Scientist: The target is a Mutator family transposase from Methylobacterium durans, possibly only one domain of it. The binder is a minibinder of 94 residues.
Target sequence: MTPATRCSRTIEHLSALTTSDVAHRVVQALDELEDAYPDRSDRVIAMEDVLQTFVRSRAGKERKAPFARFVYVTINRRLSVVR
Starting design: SIRELYKNVENAFVEAEFAVEHQNVPPRVKRRFRRILKRVKRKRKREFRRGESDEEELRRLLEVTLEKMDRVLKSSDPTGVAEELIRELEKFVA

Folding the sequences together gives this model.
Amino acid sequence: MTPATRCSRTIEHLSALTTSDVAHRVVQALDELEDAYPDRSDRVIAMEDVLQTFVRSRAGKERKAPFARFVYVTINRRLSVVR
Amino acid sequence: SIRELYKNVENAFVEAEFAVEHQNVPPRVKRRFRRILKRVKRKRKREFRRGESDEEELRRLLEVTLEKMDRVLKSSDPTGVAEELIRELEKFVA
Repeated sequence: MTPATRCSRTIEHLSALTTSDVAHRVVQALDELEDAYPDRSDRVIAMEDVLQTFVRSRAGKERKAPFARFVYVTINRRLSVVR
Repeated sequence: SIRELYKNVENAFVEAEFAVEHQNVPPRVKRRFRRILKRVKRKRKREFRRGESDEEELRRLLEVTLEKMDRVLKSSDPTGVAEELIRELEKFVA
């Protein structure tokens, strides 16, 4: 299982939870993704893959939902820093 | 650009709001945070629409928001950190 696939599955799992630590766990999953790709180009590709997978997911299609907004904003902020 | 900086601040507010809402923090502190964040957002939006944004102020606001948000998520005392963030945000609407 690739780091990108693991990250996407973790985010999907978290989308179904109502626990108080969801935000922290999303951040952890993204940190682990970035740590898996020390090469900047590979890191951008992996993060874009996770973003696109989320766009197509049920959770991602609810764009105005707080969870979806958090995931979208967090990934895009990280991409803006890496580029 | 000032436009990109404003957008980054707006996005940081989305992150911070979600982080505080999904942390072990008393409901009264969550309400206080939402109220102050709403005031800060309105002021920054008004300034931006009028071309009156202060770049240095936006950079400080962005830095404080991201730093405190990260600590709200990771701290053993998230209530204390959330209250620190509230106090910092109050300085930006004083």
How does the starting design sit on the target?

Colleague: Structures and outcomes alike are computed here: a model predicts how each sequence change affects the interface, nothing is measured, and whether any of these designs really binds is unknown. In the predicted complex, the binder uses helix 1 and helix 3. On helix 1, F18 reaches into a greasy patch of the target made by V22, A23, P66, F67 and F70. One side of E15 rests on the target's F70, V73 and T74, while its acid pairs with the target's R77. N11 and V14 lie against V73, and V14 also meets R69. On helix 3, L73 covers the target's A23, H24 and V27, and L66 lies on R77. So the site mixes greasy residues with positive charge.

Scientist: Start on helix 3 with L73P. The leucine covers the target's A23, H24 and V27. What does proline do there?

Colleague: It is predicted to bind worse, a plain loss, so the starting design remains the best design so far. P73 still touches H24 and V27, and its backbone hydrogen-bonds to H24, but it no longer reaches A23. The binder's V14 also lets go of V73. The smaller side chain probably covers less of the greasy surface, and a new salt bridge from the binder's D70 to R77 doesn't make up for it.

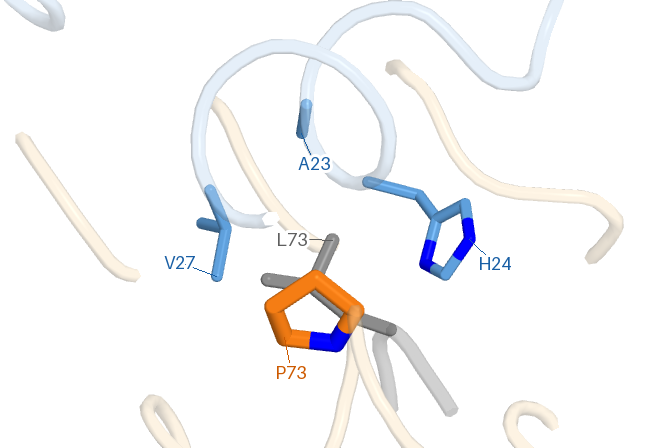
Close-up of L73P, with the old side chain gray, the new one orange and the target's A23, H24 and V27 blue. Dashes in these pictures mark polar contacts in a single prediction; the description keeps to bonds found in a majority of the models.

Scientist: Now helix 1, with E15H. The glutamate rests on the target's F70, V73 and T74 and pairs with R77. Can histidine take over?

Colleague: The predicted loss is large. The model no longer settles on a trustworthy placement for this mutant, so there are no new contacts to read. A likely reason is that histidine lacks the negative charge that pairs with R77.

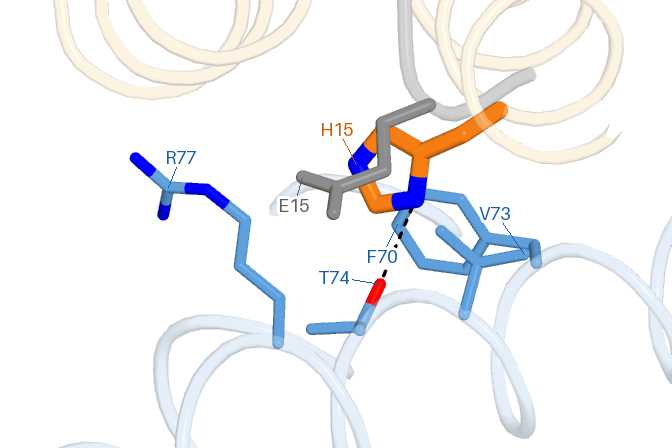
Close-up of E15H with the target's F70, V73, T74 and R77.

Scientist: Back to position 73, this time with L73E. The leucine there still covers A23, H24 and V27 of the target.

Colleague: This substitution is predicted to be very harmful, and again the docked position can't be trusted. Glutamate probably fails because it puts a charge where the target offers mostly greasy surface.

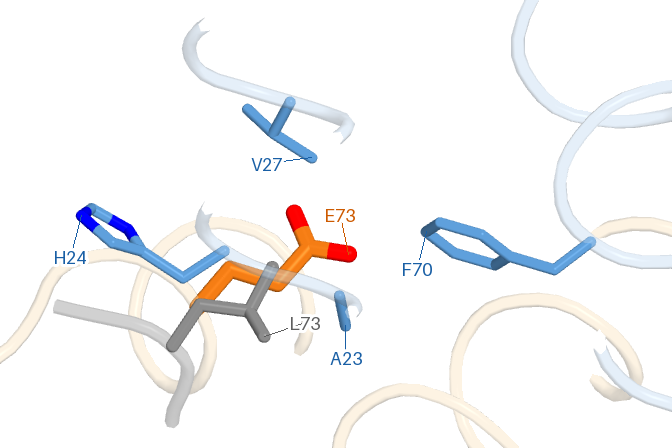
Close-up of L73E with the target's A23, H24, V27 and F70.

Scientist: What about A19I on helix 1? The alanine only grazes the target's A23.

Colleague: That one is a predicted gain, and A19I is carried forward in the best design so far. I19 now lies against the target's F70. The inference is simple: a larger greasy side chain gives that aromatic ring more to rest against than alanine can.

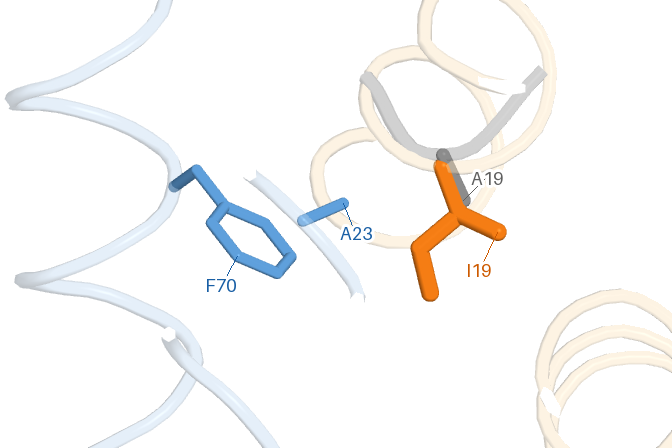
Close-up of A19I with the target's A23 and F70.

Scientist: With I19 in place, the next mutant is N11F+I19H. N11 touches the target's V73, and I19 touches F70.

Colleague: It is predicted to bind far worse, even though contacts are added. F11 reaches V73, N76 and R77 of the target, and H19 touches A23 and F70, while the binder's L73 loses A23. Swapping a greasy isoleucine for a polar histidine may be part of the trouble, but the two substitutions come together, so neither can be blamed alone.

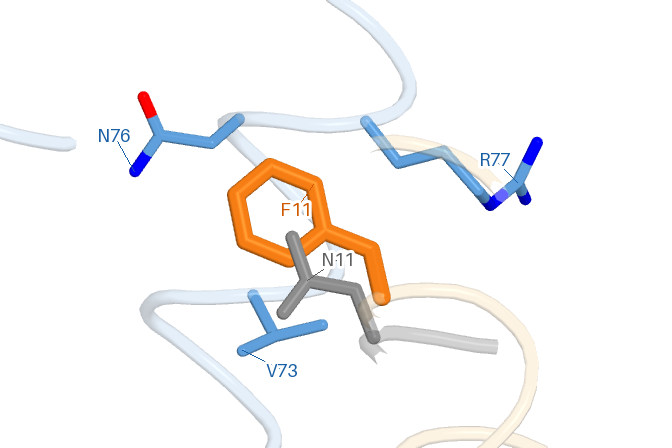
Close-up of N11F with the target's V73, N76 and R77.

Scientist: Then F18Y+L66K, again on the design with I19. F18 fills the patch of V22, A23, P66, F67 and F70, and L66 lies on the target's R77.

Colleague: A large predicted loss. Y18 keeps most of the patch but drops V22, and K66 ends up close to R77. Two positive charges near each other should repel, which is a plausible reason, though the pair doesn't show how much the tyrosine contributes.

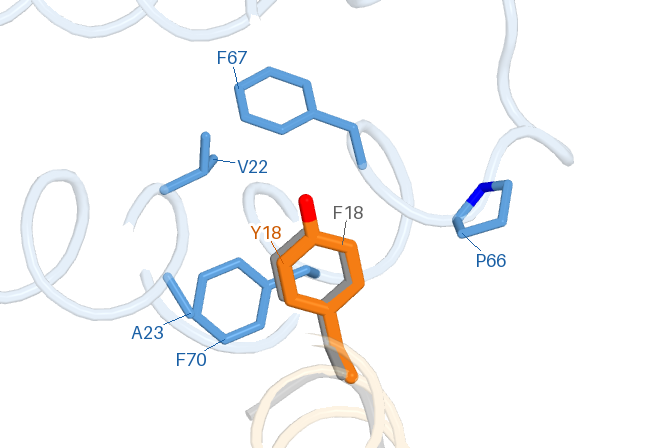
Close-up of F18Y with the target's V22, A23, P66, F67 and F70.

Scientist: Try I19L+M69E. I19 rests on the target's F70, and M69 on helix 3 just grazes R77.

Colleague: This mutant, too, is predicted to be far worse. L19 still rests on F70, but E69 finds no lasting partner on the target, despite the positive charge of R77 nearby. Elsewhere the binder's Q23 and L73 gain hydrogen bonds to H24, while L73 loses A23. Those changes don't account for so large a loss, and the two substitutions can't be separated.

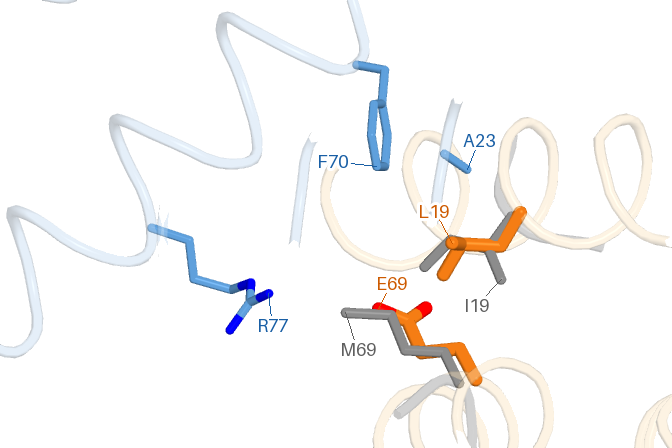
Close-up of I19L+M69E with the target's A23, F70 and R77.

Scientist: Next is E15R+Q23E. E15 holds the target's R77 and rests on F70, V73 and T74. Q23, in the loop after helix 1, is at the edge of S20.

Colleague: The prediction is a large loss, and the binder shifts on the target. R15 now pairs with the target's E48, hydrogen-bonds to Q52 and touches L51 and Y72, while E23 pairs with R69. The binder's F18 loses V22 and F67. An arginine at 15 would face R77 with like charge, which may be why the old placement is abandoned, but E23 could also play a part.

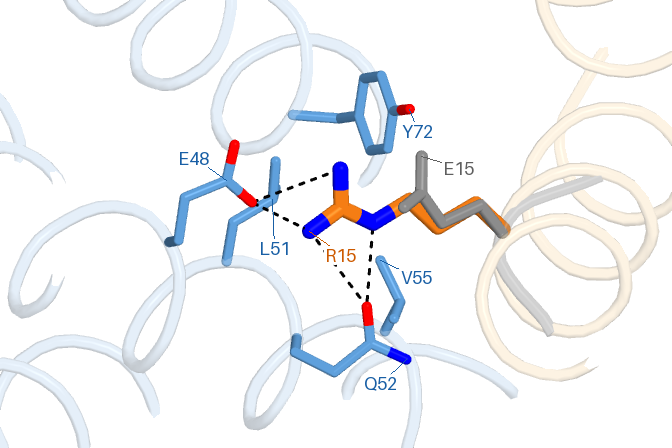
Close-up of E15R, the old binder laid onto the new pose, with the target's E48, L51, Q52, V55 and Y72.

Scientist: And E15S, by itself? The glutamate's contacts are the same ones, including the salt bridge to R77.

Colleague: Far worse again, by prediction, and the model can't place the mutant with any confidence. Serine is short and uncharged, so it probably can neither pair with R77 nor cover the greasy neighbors.

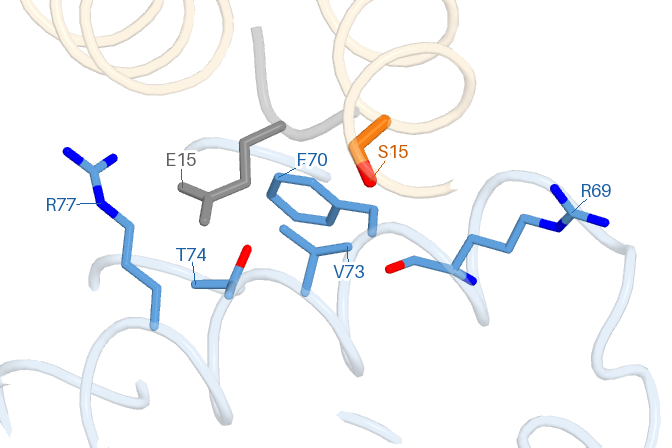
Close-up of E15S with the target's R69, F70, V73, T74 and R77.

Scientist: Now F18R, which replaces the phenylalanine sitting among V22, A23, P66, F67 and F70.

Colleague: It is predicted to be very harmful, with no dependable docking left. A positive charge is a poor match for a greasy patch, and the target's own R69 is close by.

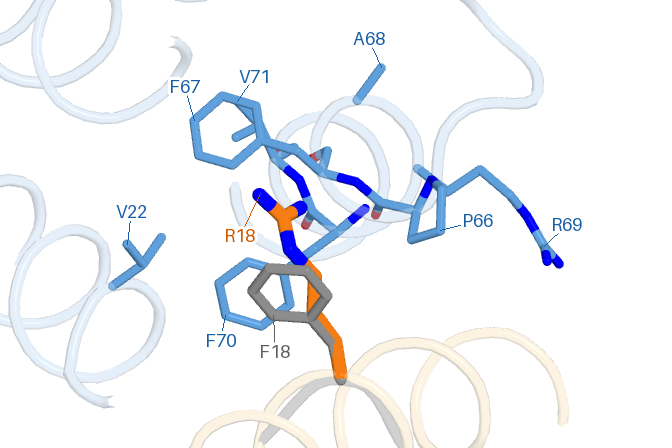
Close-up of F18R, laid onto the earlier design's pose, with the target's V22, P66, F67, A68, R69, F70 and V71.

Scientist: How about Q23S in the loop? The glutamine makes only slight contact with the target's S20.

Colleague: Here the mutant is predicted to bind better, so the best design so far now carries A19I and Q23S. S23 makes the same slight contact with S20 as before, so the contacts don't explain the gain.

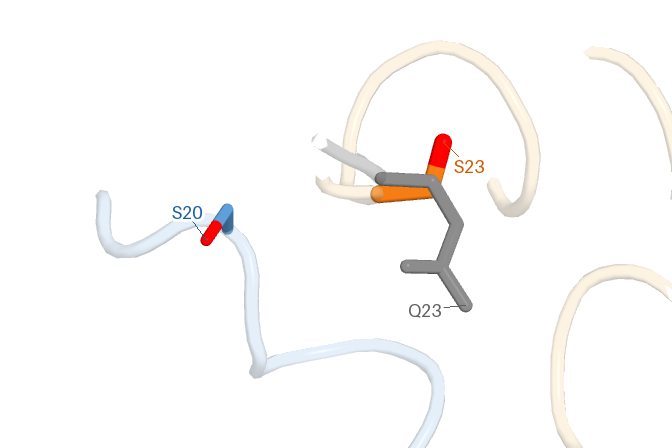
Close-up of Q23S with the target's S20.

Scientist: On this new background, L73P comes up again. The leucine still covers the target's A23, H24 and V27.

Colleague: The result is another plain predicted loss. P73 again hydrogen-bonds to H24 through its backbone and keeps H24 and V27 but not A23. The binder's I19 picks up A23, D70 pairs with R77, and K74 pairs with D31, while V14 loses V73. As before, the likely cost is greasy contact given up by the smaller side chain.

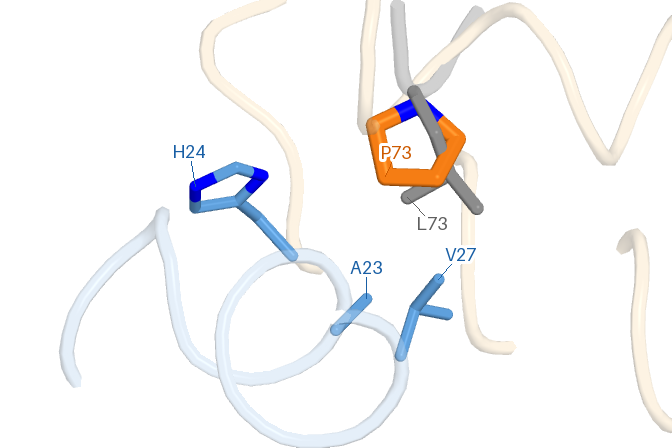
Close-up of L73P, on the design with I19 and S23, with the target's A23, H24 and V27.

Scientist: And going larger at the same place, L73F? The leucine's partners are unchanged.

Colleague: It is predicted to bind far worse, although F73 touches the same A23, H24 and V27. The contact list doesn't explain that. Crowding by the bulkier ring is possible, but it's only a guess.

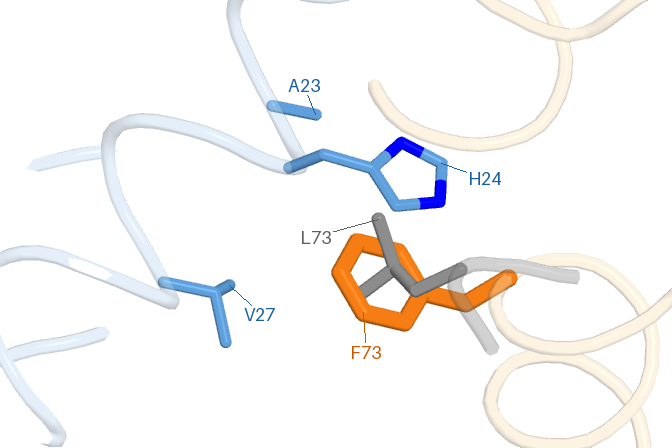
Close-up of L73F with the target's A23, H24 and V27.

Scientist: Then F18L. It keeps a greasy side chain in the patch of V22, A23, P66, F67 and F70, but without the ring.

Colleague: The predicted loss is large even so, and the mutant has no reliable placement. Being greasy seems not to be enough here; leucine is smaller and lacks the flat aromatic face that phenylalanine offers to F67 and F70.

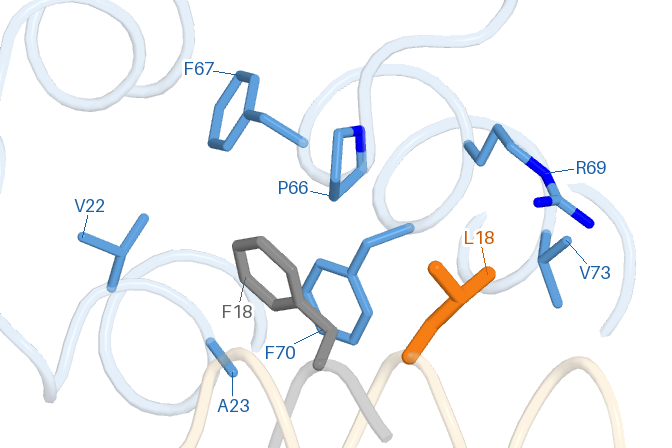
Close-up of F18L with the target's V22, A23, P66, F67, R69, F70 and V73.

Scientist: E15H also returns on this background. E15 now hydrogen-bonds to the target's T74, besides pairing with R77 and resting on F70 and V73.

Colleague: The change of background doesn't rescue it: histidine is predicted to be very harmful again, with no pose to rely on. Losing the negative charge opposite R77 remains the likeliest reason.

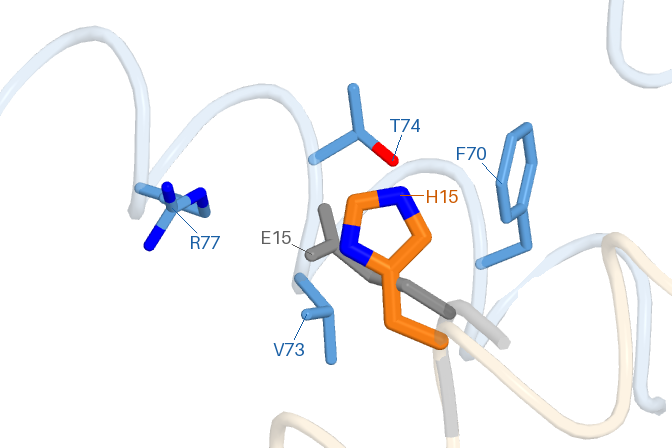
Close-up of E15H, on the design with I19 and S23, with the target's F70, V73, T74 and R77.

Scientist: What if proline comes with a neighbor, as L73P+K74R? L73 covers A23, H24 and V27, and K74 has no lasting contact with the target.

Colleague: Together they give a predicted gain, and both join A19I and Q23S in the best design so far. P73 keeps H24 and V27 and its backbone hydrogen bond to H24. R74 touches V27 and pairs with the target's D31, though it also sits near the like-charged R78. D70 pairs with R77, H22 gains a backbone hydrogen bond to A23, and F18 lets go of V22. Since L73P alone is a loss on the same background, adding K74R is what tips the balance. Arginine's longer side chain may help by touching V27 as well as pairing with D31.

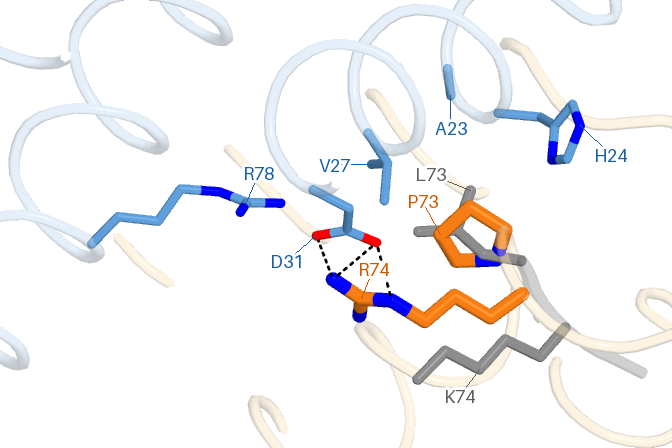
Close-up of L73P+K74R with the target's A23, H24, V27, D31 and R78.

Scientist: With those in place, consider F18E. The phenylalanine now touches A23, P66, F67 and F70.

Colleague: A large predicted loss. E18 keeps only P66 and F70, and the binder's N11 and V14 lose V73 and R69. H22 and M69 pick up new contacts, without rescuing the mutant. A negative charge most likely sits badly among such greasy residues.

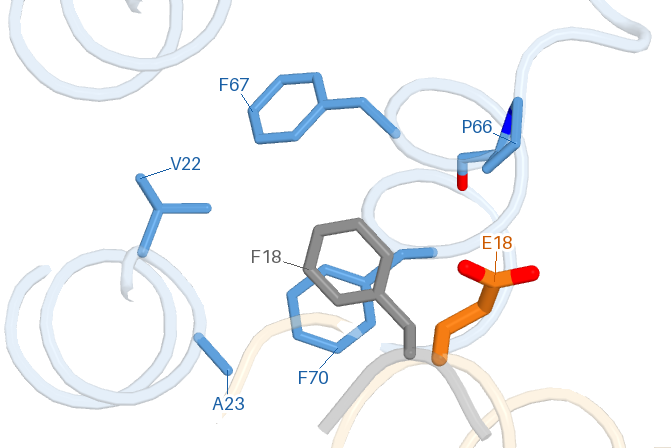
Close-up of F18E with the target's V22, A23, P66, F67 and F70.

Scientist: What about A94D, at the very end of the binder chain? The alanine doesn't touch the target.

Colleague: It is predicted to be harmless, with essentially no change, and it isn't carried forward. D94 doesn't touch the target either, which fits the flat result.

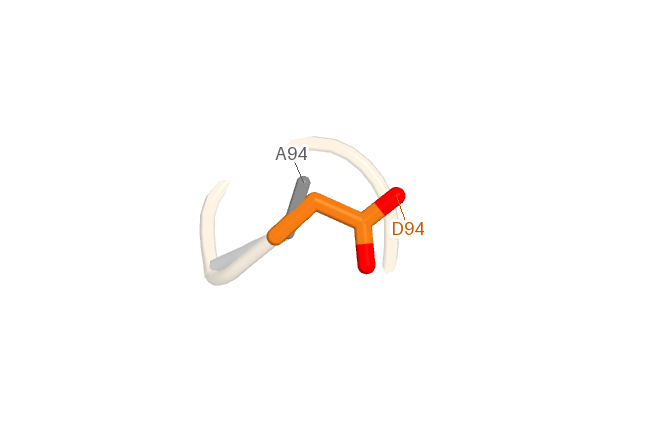
Close-up of A94D, where no target residue is close enough to be drawn.

Scientist: And A16I+K38R, on helices 1 and 2? Neither old residue has a lasting contact with the target.

Colleague: This pair is predicted to bind worse, a plain loss. The new residues don't touch the target either, but contacts shift elsewhere: the binder's L66 and D70 both lose R77, while I19 gains A23 and M69 gains R77. The lost salt bridge at D70 may matter, though the pair leaves open which substitution is responsible.

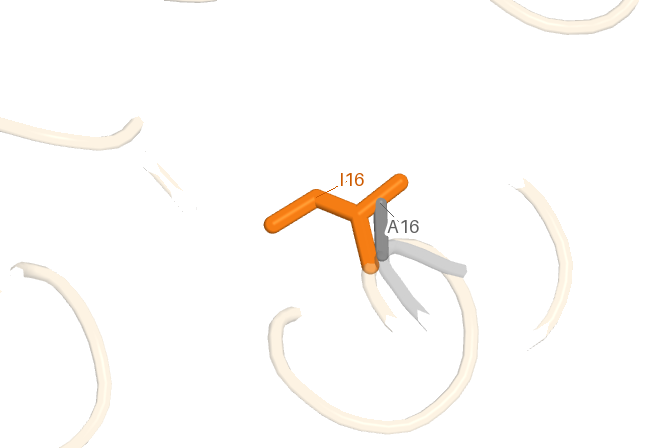
Close-up of A16I, where no target residue is close enough to be drawn.

Scientist: So where does that leave the best design overall?

Colleague: It is the starting design plus A19I, Q23S, L73P and K74R, and it is predicted to bind far better than the start.
Final design: SIRELYKNVENAFVEAEFIVEHSNVPPRVKRRFRRILKRVKRKRKREFRRGESDEEELRRLLEVTLEKMDRVPRSSDPTGVAEELIRELEKFVA

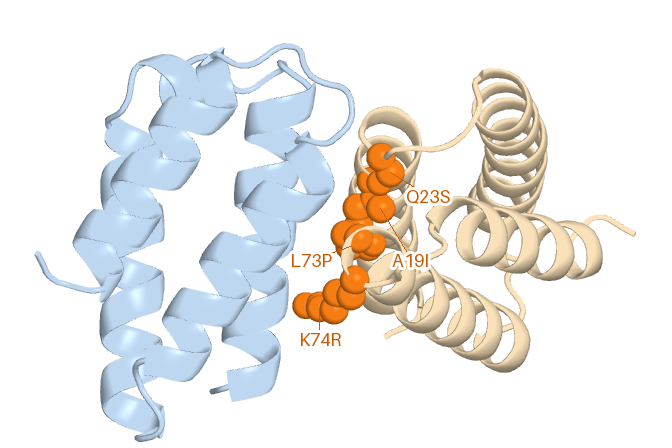
The whole final complex, with the target pale blue, the binder pale orange and the side chains that differ from the start shown as orange spheres.

Scientist: What does this target want from a binder, then?

Colleague: Above all, the predictions favor phenylalanine at binder position 18, against the target's A23, P66, F67 and F70. Leucine, arginine and glutamate are each far worse there, and tyrosine fails too, though only alongside L66K. Position 15 favors glutamate, which pairs with R77 and rests on F70 and V73. Histidine and serine both fail, as does arginine in a pair.

Position 19 favors a greasy side chain larger than alanine, and isoleucine is the best one seen. Leucine and histidine appear only in losing pairs, so their own effects stay uncertain. At position 23, serine is favored over glutamine for reasons the contacts don't show.

Position 73 depends on its neighbor. Proline is favored only with arginine at 74, which pairs with D31; beside lysine, leucine does better than proline, and glutamate or phenylalanine is far worse. Near R77, the predictions favor the acid of D70 and the greasy L66, and they advise caution about adding positive charge.

Finally, a residue that doesn't touch the target isn't automatically free to change: A94D is harmless, but A16I+K38R is not. And added contacts alone don't promise a gain, as N11F+I19H shows.